# Editing a minibinder against a DUF306 domain-containing protein

The target, a DUF306 domain-containing protein from Echinimonadaceae: MRLKLFVLASMWFVWGCASTSQDITAESGKVPSVEQLVHHHYNLEMVDGVKLSDMLGQPLEAGKRPDIEFQEGLRLAGIAGCNRFMGQGTLERGALSMAPGPSTRMACIGELAKVEQLVFTVLNEGALIRIKDQQLILLHQDHTLVYQLADYVY

The starting minibinder, 66 residues long: SEEELEAYRREWARQAWLHFLDQYRYLLKKAEEEGMSEEEFEEKRRKLLEKYRRMMEEGKYVQPPQ

The two are predicted to dock like this:
């Protein structure tokens, strides 16, 4: 069942209260600056309201999880679904995009292949980006990707 | 063909999304420059998203030009 479609529709029918105006601006989190993004690493946790572990039937190993690392100069690197990627990021007033760059070319099948295609589309075409409660949220068309802060520390 | 129609609608959706992103960036710029109240910003943001959602619904039925 595509619960996300009905949730979006109900959001549009809930109008006219102060919580709605504050929730959309503050509830969506904050539009990040480049400084808030660089030197941080985020693991993909949810796609369209569904936890990645549920989509796959089990969690992935830490070194194989889809992720995004924001590097100095806003270079992006990570695992899109199965394949690693790198690219130059651009942050334009709450819109994040990535110029195409190198990626590995291993065969990618099943749910991870769908995730990989979406991640590349989201980054290459651009997405609205927000940070809320250590989560990085990307909105592209009717798709939402939620990444969780997971900086590498000892 | 059905494949050509699907590709046309995907491109239509992509262009609509890119246009929406331009409008969203412009709204953020104006909100900052004018010190737009949260209430005014929220109203404009809601209308912009509603317009985009309506465009996406219409896009499900678009046909290539003949």
């Amino acid at each position: 069942m595509r619960l996300k479609l009905f949730v979006l529709a109900s959001m549009w029918f809930v109008w006219g209260c102060a919580s709605t105006s504050q929730d959309i601006t503050a509830e969506s989190g904050k539009v990040p600056s480049v400084e808030q993004l660089v030197h941080h690493h985020y693991n993909l946790e949810m796609v369209d309201g569904v936890k990645l572990s549920d989509m796959l039937g089990q969690p992935l190993e830490a070194g194989k999880r889809p992720d995004i690392e924001f590097q100095e100069g806003l270079r992006l690197a990570g695992i899109a679904g199965c394949n690693r990627f790198m690219g130059q990021g651009t942050l334009e007033r709450g819109a994040l995009s990535m110029a195409p760059g190198p990626s590995t070319r291993m065969a990618c099948i099943g749910e991870l292949a769908k995730v990989e295609q979406l991640v590349f589309t989201v980054l290459n075409e651009g997405a609205l980006i927000r940070i809320k409660d250590q989560q990085l949220i990307l909105l592209h068309q009717d798709h939402t990707l939620v990444y969780q802060l997971a900086d590498y520390v000892y | 063909s059905e494949e050509e129609l699907e590709a046309y609608r995907r491109e239509w959706a992509r262009q609509a999304w890119l246009h929406f992103l331009d409008q969203y960036r412009y709204l953020l710029k104006k909100a900052e420059e004018e010190g737009m109240s949260e209430e005014e910003f929220e109203e404009k943001r809601r209308k912009l998203l509603e317009k985009y959602r309506r465009m996406m619904e219409e896009g499900k039925y678009v046909q290539p030009p003949q």

The site centred on the target's strand residue Leu128, which met Phe20, Leu21 and Tyr24 of binder helix 1. Binder Trp17 hydrogen-bonded to the target's Gly126 backbone, and binder Glu32 paired with target Arg93. Helix 2 reached target Trp12 and Gln141.

All structures and binding effects here were computed, and only experiments could confirm them.

## Trial 1: Arg25Gln/Arg45Gln

Arg25Gln/Arg45Gln reduced predicted binding. Binder Arg25 had rested against target Glu92 and Ala95, while binder Arg45 sat near the like-charged target Arg130. The variant could not be placed reliably; perhaps losing Arg25 outweighed any relief from repulsion.

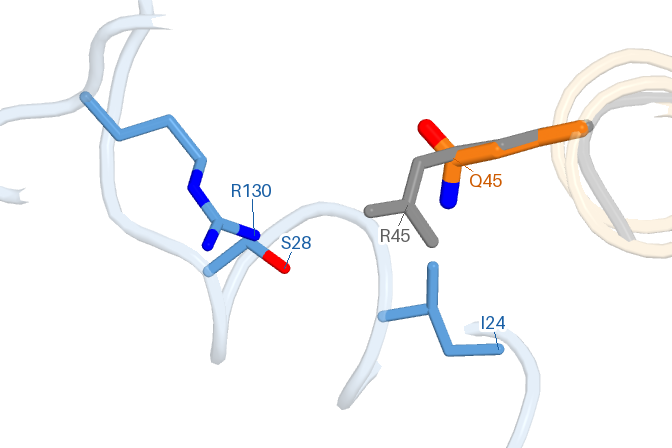
Arg45Gln overlaid on the earlier pose, old side chain gray and new orange, with target Ile24, Ser28 and Arg130 blue. Throughout, dashed lines are the polar contacts of just the one model drawn; the text goes by what most predictions agree on, which may be fewer bonds.

## Trial 2: Arg46Pro

Arg46Pro scored below the starting design. The arginine had only grazed target Trp12, so proline's disruption of helix 2 seemed the likelier cause, though the new pose was uncertain.

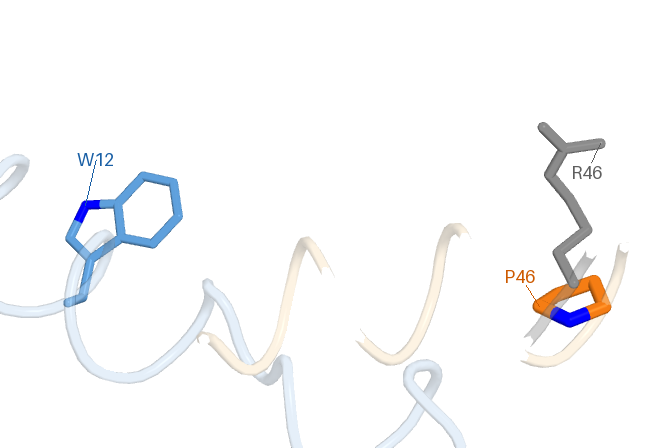
Arg46Pro with target Trp12.

## Trial 3: Phe20Met/Glu32Asp/Arg45His/Arg46Met

Computed binding went down with Phe20Met/Glu32Asp/Arg45His/Arg46Met. The edits removed an aromatic ring from target Leu128 and shortened the acid paired with target Arg93. No dependable pose emerged, and no single edit could be blamed.

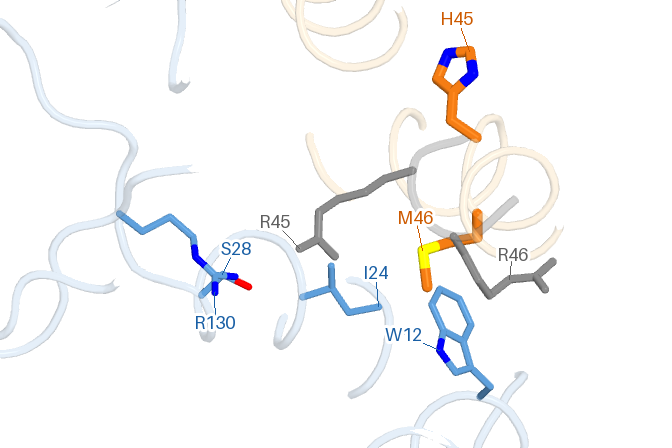
Arg45His/Arg46Met overlaid on the earlier pose, with target Trp12, Ile24, Ser28 and Arg130.

## Trial 4: Ala13Val/Lys29Arg

Ala13Val/Lys29Arg was a predicted loss. The original residues had merely brushed target Gln141 and Arg93, respectively, and the variant's placement was unclear, so contacts explained little.

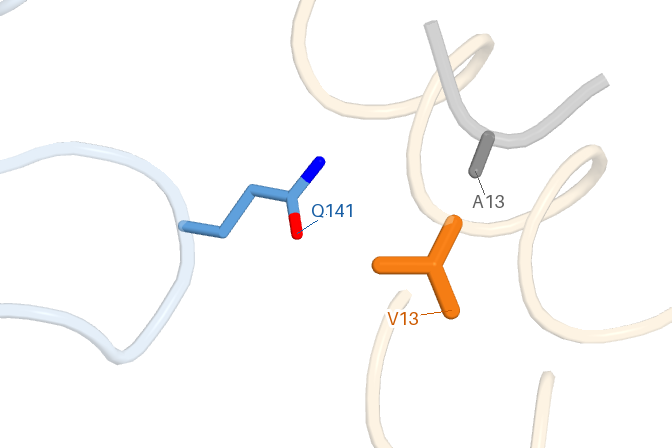
Ala13Val with target Gln141.

## Trial 5: Arg25His/Lys29Ile/Arg46Val/Arg53His

Arg25His/Lys29Ile/Arg46Val/Arg53His was inferior by the score. Binder Arg25 had lain against target Glu92 and Ala95, and binder Arg53 against target Trp12. Histidines may have lacked the reach, but there was no trustworthy pose to check.

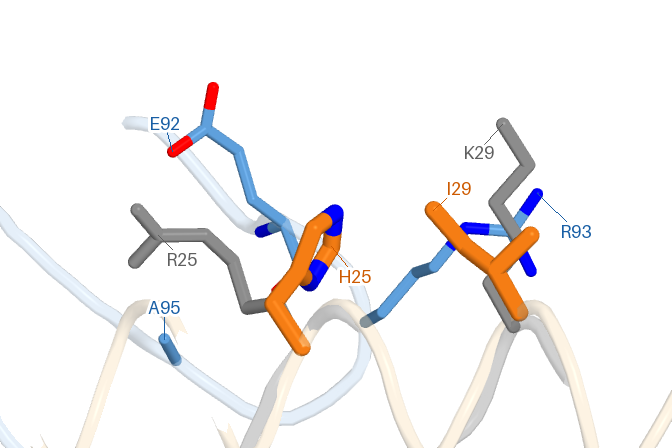
Arg25His/Lys29Ile overlaid on the earlier pose, with target Glu92, Arg93 and Ala95.

## Trial 6: Trp17Phe/Leu18Phe

Predicted binding was reduced by Trp17Phe/Leu18Phe. Binder Trp17 had nestled against target Leu139, His140 and Gln141, while binder Leu18 skimmed target Glu125. Phenylalanine could not donate the indole's hydrogen bond to target Gly126, a plausible cost, although the pose was unresolved.

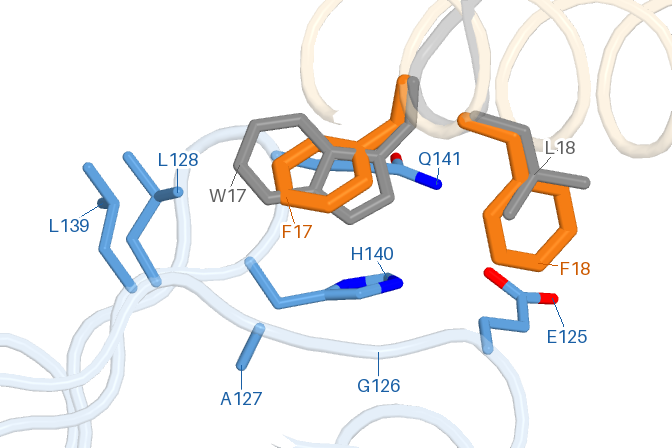
Trp17Phe/Leu18Phe overlaid on the earlier pose, with target Glu125 to Leu128 and Leu139 to Gln141.

## Trial 7: Leu49Ile/Arg53Leu

Leu49Ile/Arg53Leu gave a large predicted gain and replaced the start as the running best. In helix 2, Leu49 had lacked a steady partner, whereas Ile49 settled against target Ile24 and Thr25. Leu53 lightly touched the same loop, giving up the arginine's contact with target Trp12.

The pose shifted, moving binder Arg45 away from target Arg130 and letting binder Tyr24 hydrogen-bond to target Glu27. A more hydrophobic helix face probably suited target Ile24, though neither edit was tested alone.

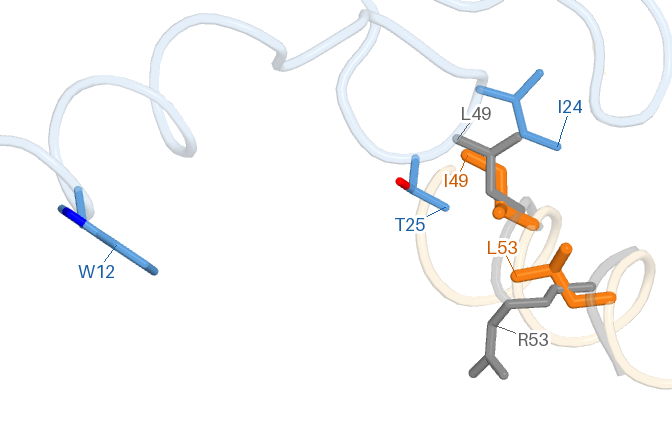
Leu49Ile/Arg53Leu with target Trp12, Ile24 and Thr25.

## Trial 8: Arg14Gln

Arg14Gln scored below the new running best. Arginine had leaned on target Glu125, which the shorter, neutral glutamine scarcely reached. The binder shifted and gained contacts with target Arg93, but these apparently did not compensate for binder Trp17 losing its hold on target Gly126 and Leu139.

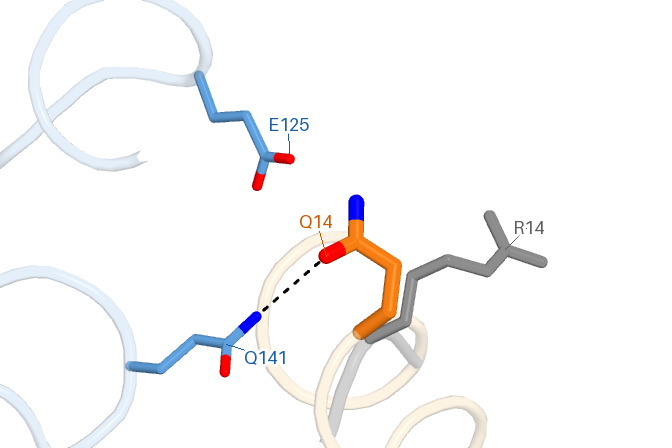
Arg14Gln with target Glu125 and Gln141, the old binder superposed on the new pose.

## Trial 9: Arg10Glu/Ala16Thr/Leu21Met/Lys30Arg

Arg10Glu/Ala16Thr/Leu21Met/Lys30Arg left predicted binding essentially unchanged and was not kept. Of the replaced residues, only Leu21 had steady contacts, with target Ala95, Gly126 and Leu128; methionine just grazed Ala95. In the shifted pose, binder Trp17 lost its hydrogen bond while binder Tyr24 gained one to the target's Arg93 backbone, possibly an even trade.

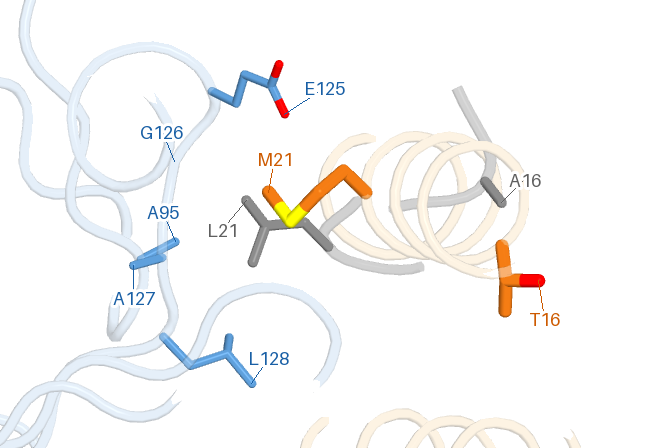
Ala16Thr/Leu21Met with target Ala95 and Glu125 to Leu128.

## Trial 10: Arg45Trp

Computed binding went down sharply with Arg45Trp. In the running best, this arginine hydrogen-bonded to the target's Ile24 backbone and formed a salt bridge with target Glu27. A bulky, neutral indole presumably could not stand in, and no reliable pose was found.

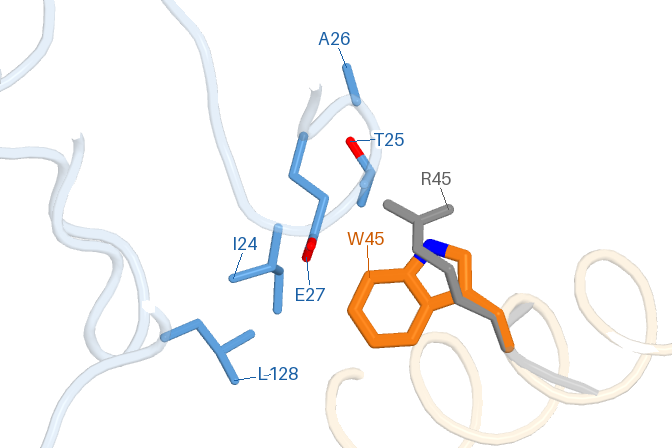
Arg45Trp overlaid on the earlier pose, with target Ile24 to Glu27 and Leu128.

## Trial 11: Leu28Val

Leu28Val improved predicted binding and was carried forward. From helix 1, leucine had contacted target Arg93; valine met both Glu92 and Arg93, perhaps because its smaller size let the helix reseat.

After the shift, binder Arg14 formed a salt bridge with target Glu125, and binder Tyr24 switched its hydrogen bond from target Glu27 to the Arg93 backbone. Binder Leu21 left target Ala95 and Leu128.

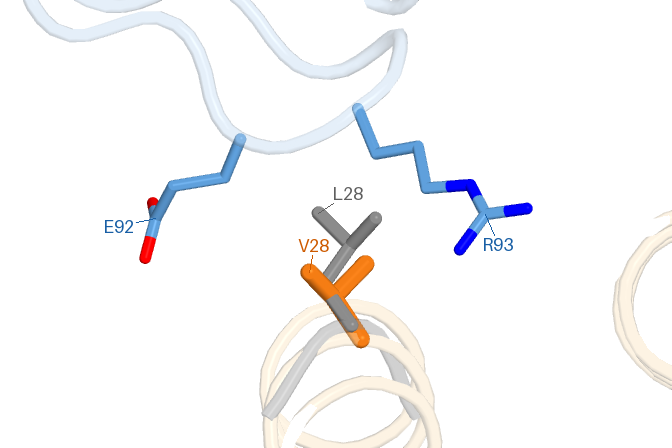
Leu28Val with target Glu92 and Arg93, the old binder superposed on the new pose.

## Trial 12: Ile49Lys/Tyr61Trp

Ile49Lys/Tyr61Trp was far inferior by the score. Isoleucine had fitted against target Ile24, Thr25 and Leu128, whereas lysine, in an altered pose, only skimmed target Asp23, Ile24 and Glu27. Binder position 61 had no steady partner either way, so placing a charge at a largely hydrophobic patch was the likelier cause.

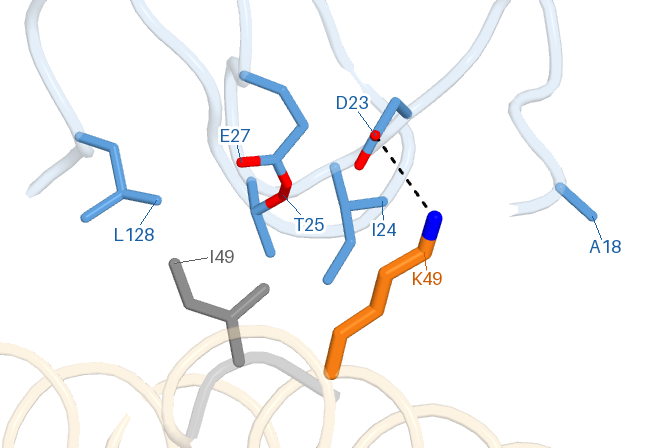
Ile49Lys with target Asp23, Ile24, Thr25, Glu27 and Leu128.

## Trial 13: Phe20Met/Phe41Ile

Phe20Met/Phe41Ile brought a predicted loss. Methionine still met target Leu128, but isoleucine lost the contact between binder Phe41 and target Arg93, where a flat ring may have better suited the arginine. The binder also moved, losing its Arg14 salt bridge and Tyr24 hydrogen bond, although its Glu32 paired with target Arg93 again.

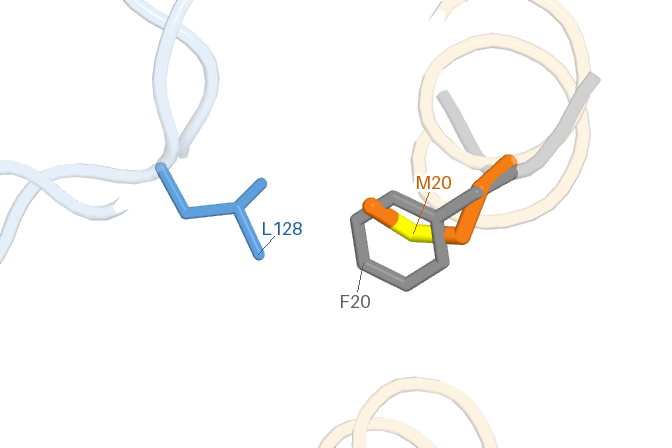
Phe20Met with target Leu128, the old binder superposed on the new pose.

## Trial 14: Trp12Tyr/His19Glu/Arg54Glu/Met56Gln

Trp12Tyr/His19Glu/Arg54Glu/Met56Gln was superior by the score and became the running best. None of these binder positions had steadily engaged the target, and afterwards only Gln56 brushed it, at Gln141 and Asp142. Binder Trp17 lost a contact with target Ala127. The contacts did not account for the gain.

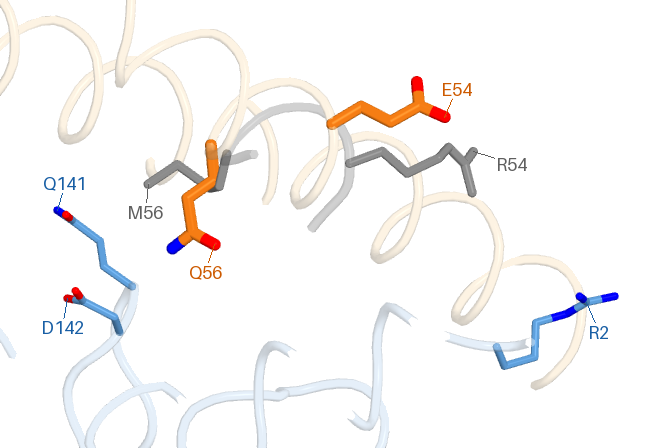
Arg54Glu/Met56Gln with target Arg2, Gln141 and Asp142.

## Trial 15: Trp17Ala/Leu18Phe/Arg25Phe/Arg45Ile

Trp17Ala/Leu18Phe/Arg25Phe/Arg45Ile scored far below the running best. The binder lost the indole bonded to target Gly126 and the arginine now paired with target Glu92, and could not be placed with confidence. Those losses probably outweighed removing binder Arg45, which by then lay near target Arg130 again.

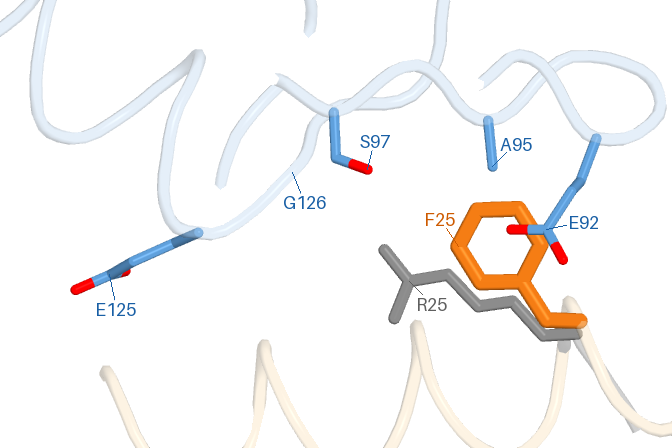
Arg25Phe overlaid on the earlier pose, with target Glu92, Ala95, Ser97, Glu125 and Gly126.

## Trial 16: Ala31Ser

With Ala31Ser, predicted binding was about unchanged, and the edit was not retained. Both small side chains only grazed target Arg93, suggesting that a hydroxyl had little to do at this edge of the interface.

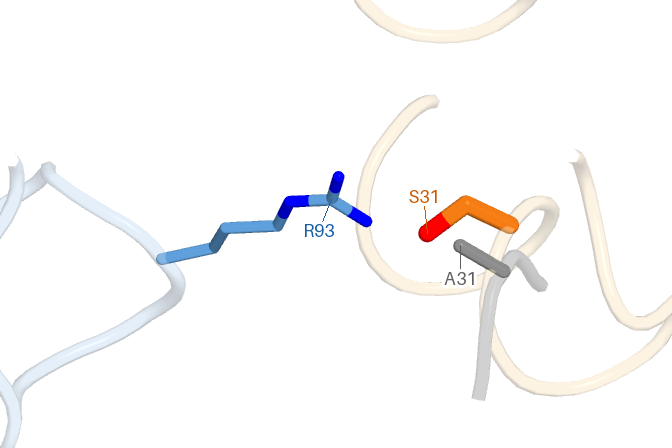
Ala31Ser with target Arg93.

## The final design and what the target favored

The overall best came from trial 14 and scored far above the start, with a confidently predicted interface. It combined Leu49Ile/Arg53Leu, Leu28Val and Trp12Tyr/His19Glu/Arg54Glu/Met56Gln.

Its sequence: SEEELEAYRREYARQAWLEFLDQYRYLVKKAEEEGMSEEEFEEKRRKLIEKYLEMQEEGKYVQPPQ

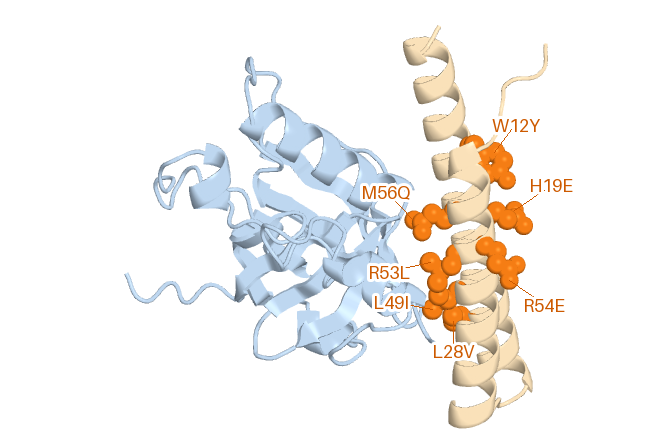
The final complex, target pale blue and binder pale orange, with side chains changed from the start as orange spheres.

The predictions favored an aromatic face on binder helix 1: Trp17 hydrogen-bonding to the target's Gly126 backbone, Phe20 and Tyr24 over target Leu128, and the tyrosine also bonding to the target's Arg93 backbone. Around these, they favored long, basic side chains at binder positions 14 and 25, facing target Glu125 and Glu92, and valine over leucine at 28.

On helix 2, the preferred arrangement put binder Glu38 and Phe41 against target Arg93 and hydrophobic residues at 49 and 53, with Ile49 against target Ile24 and Thr25. The predictions argued against proline at binder position 46 and tryptophan at 45. Less directly, since these edits came with others, they also disfavored shrinking binder Trp17, replacing Arg25, removing the rings at 20 and 41, and putting lysine at 49.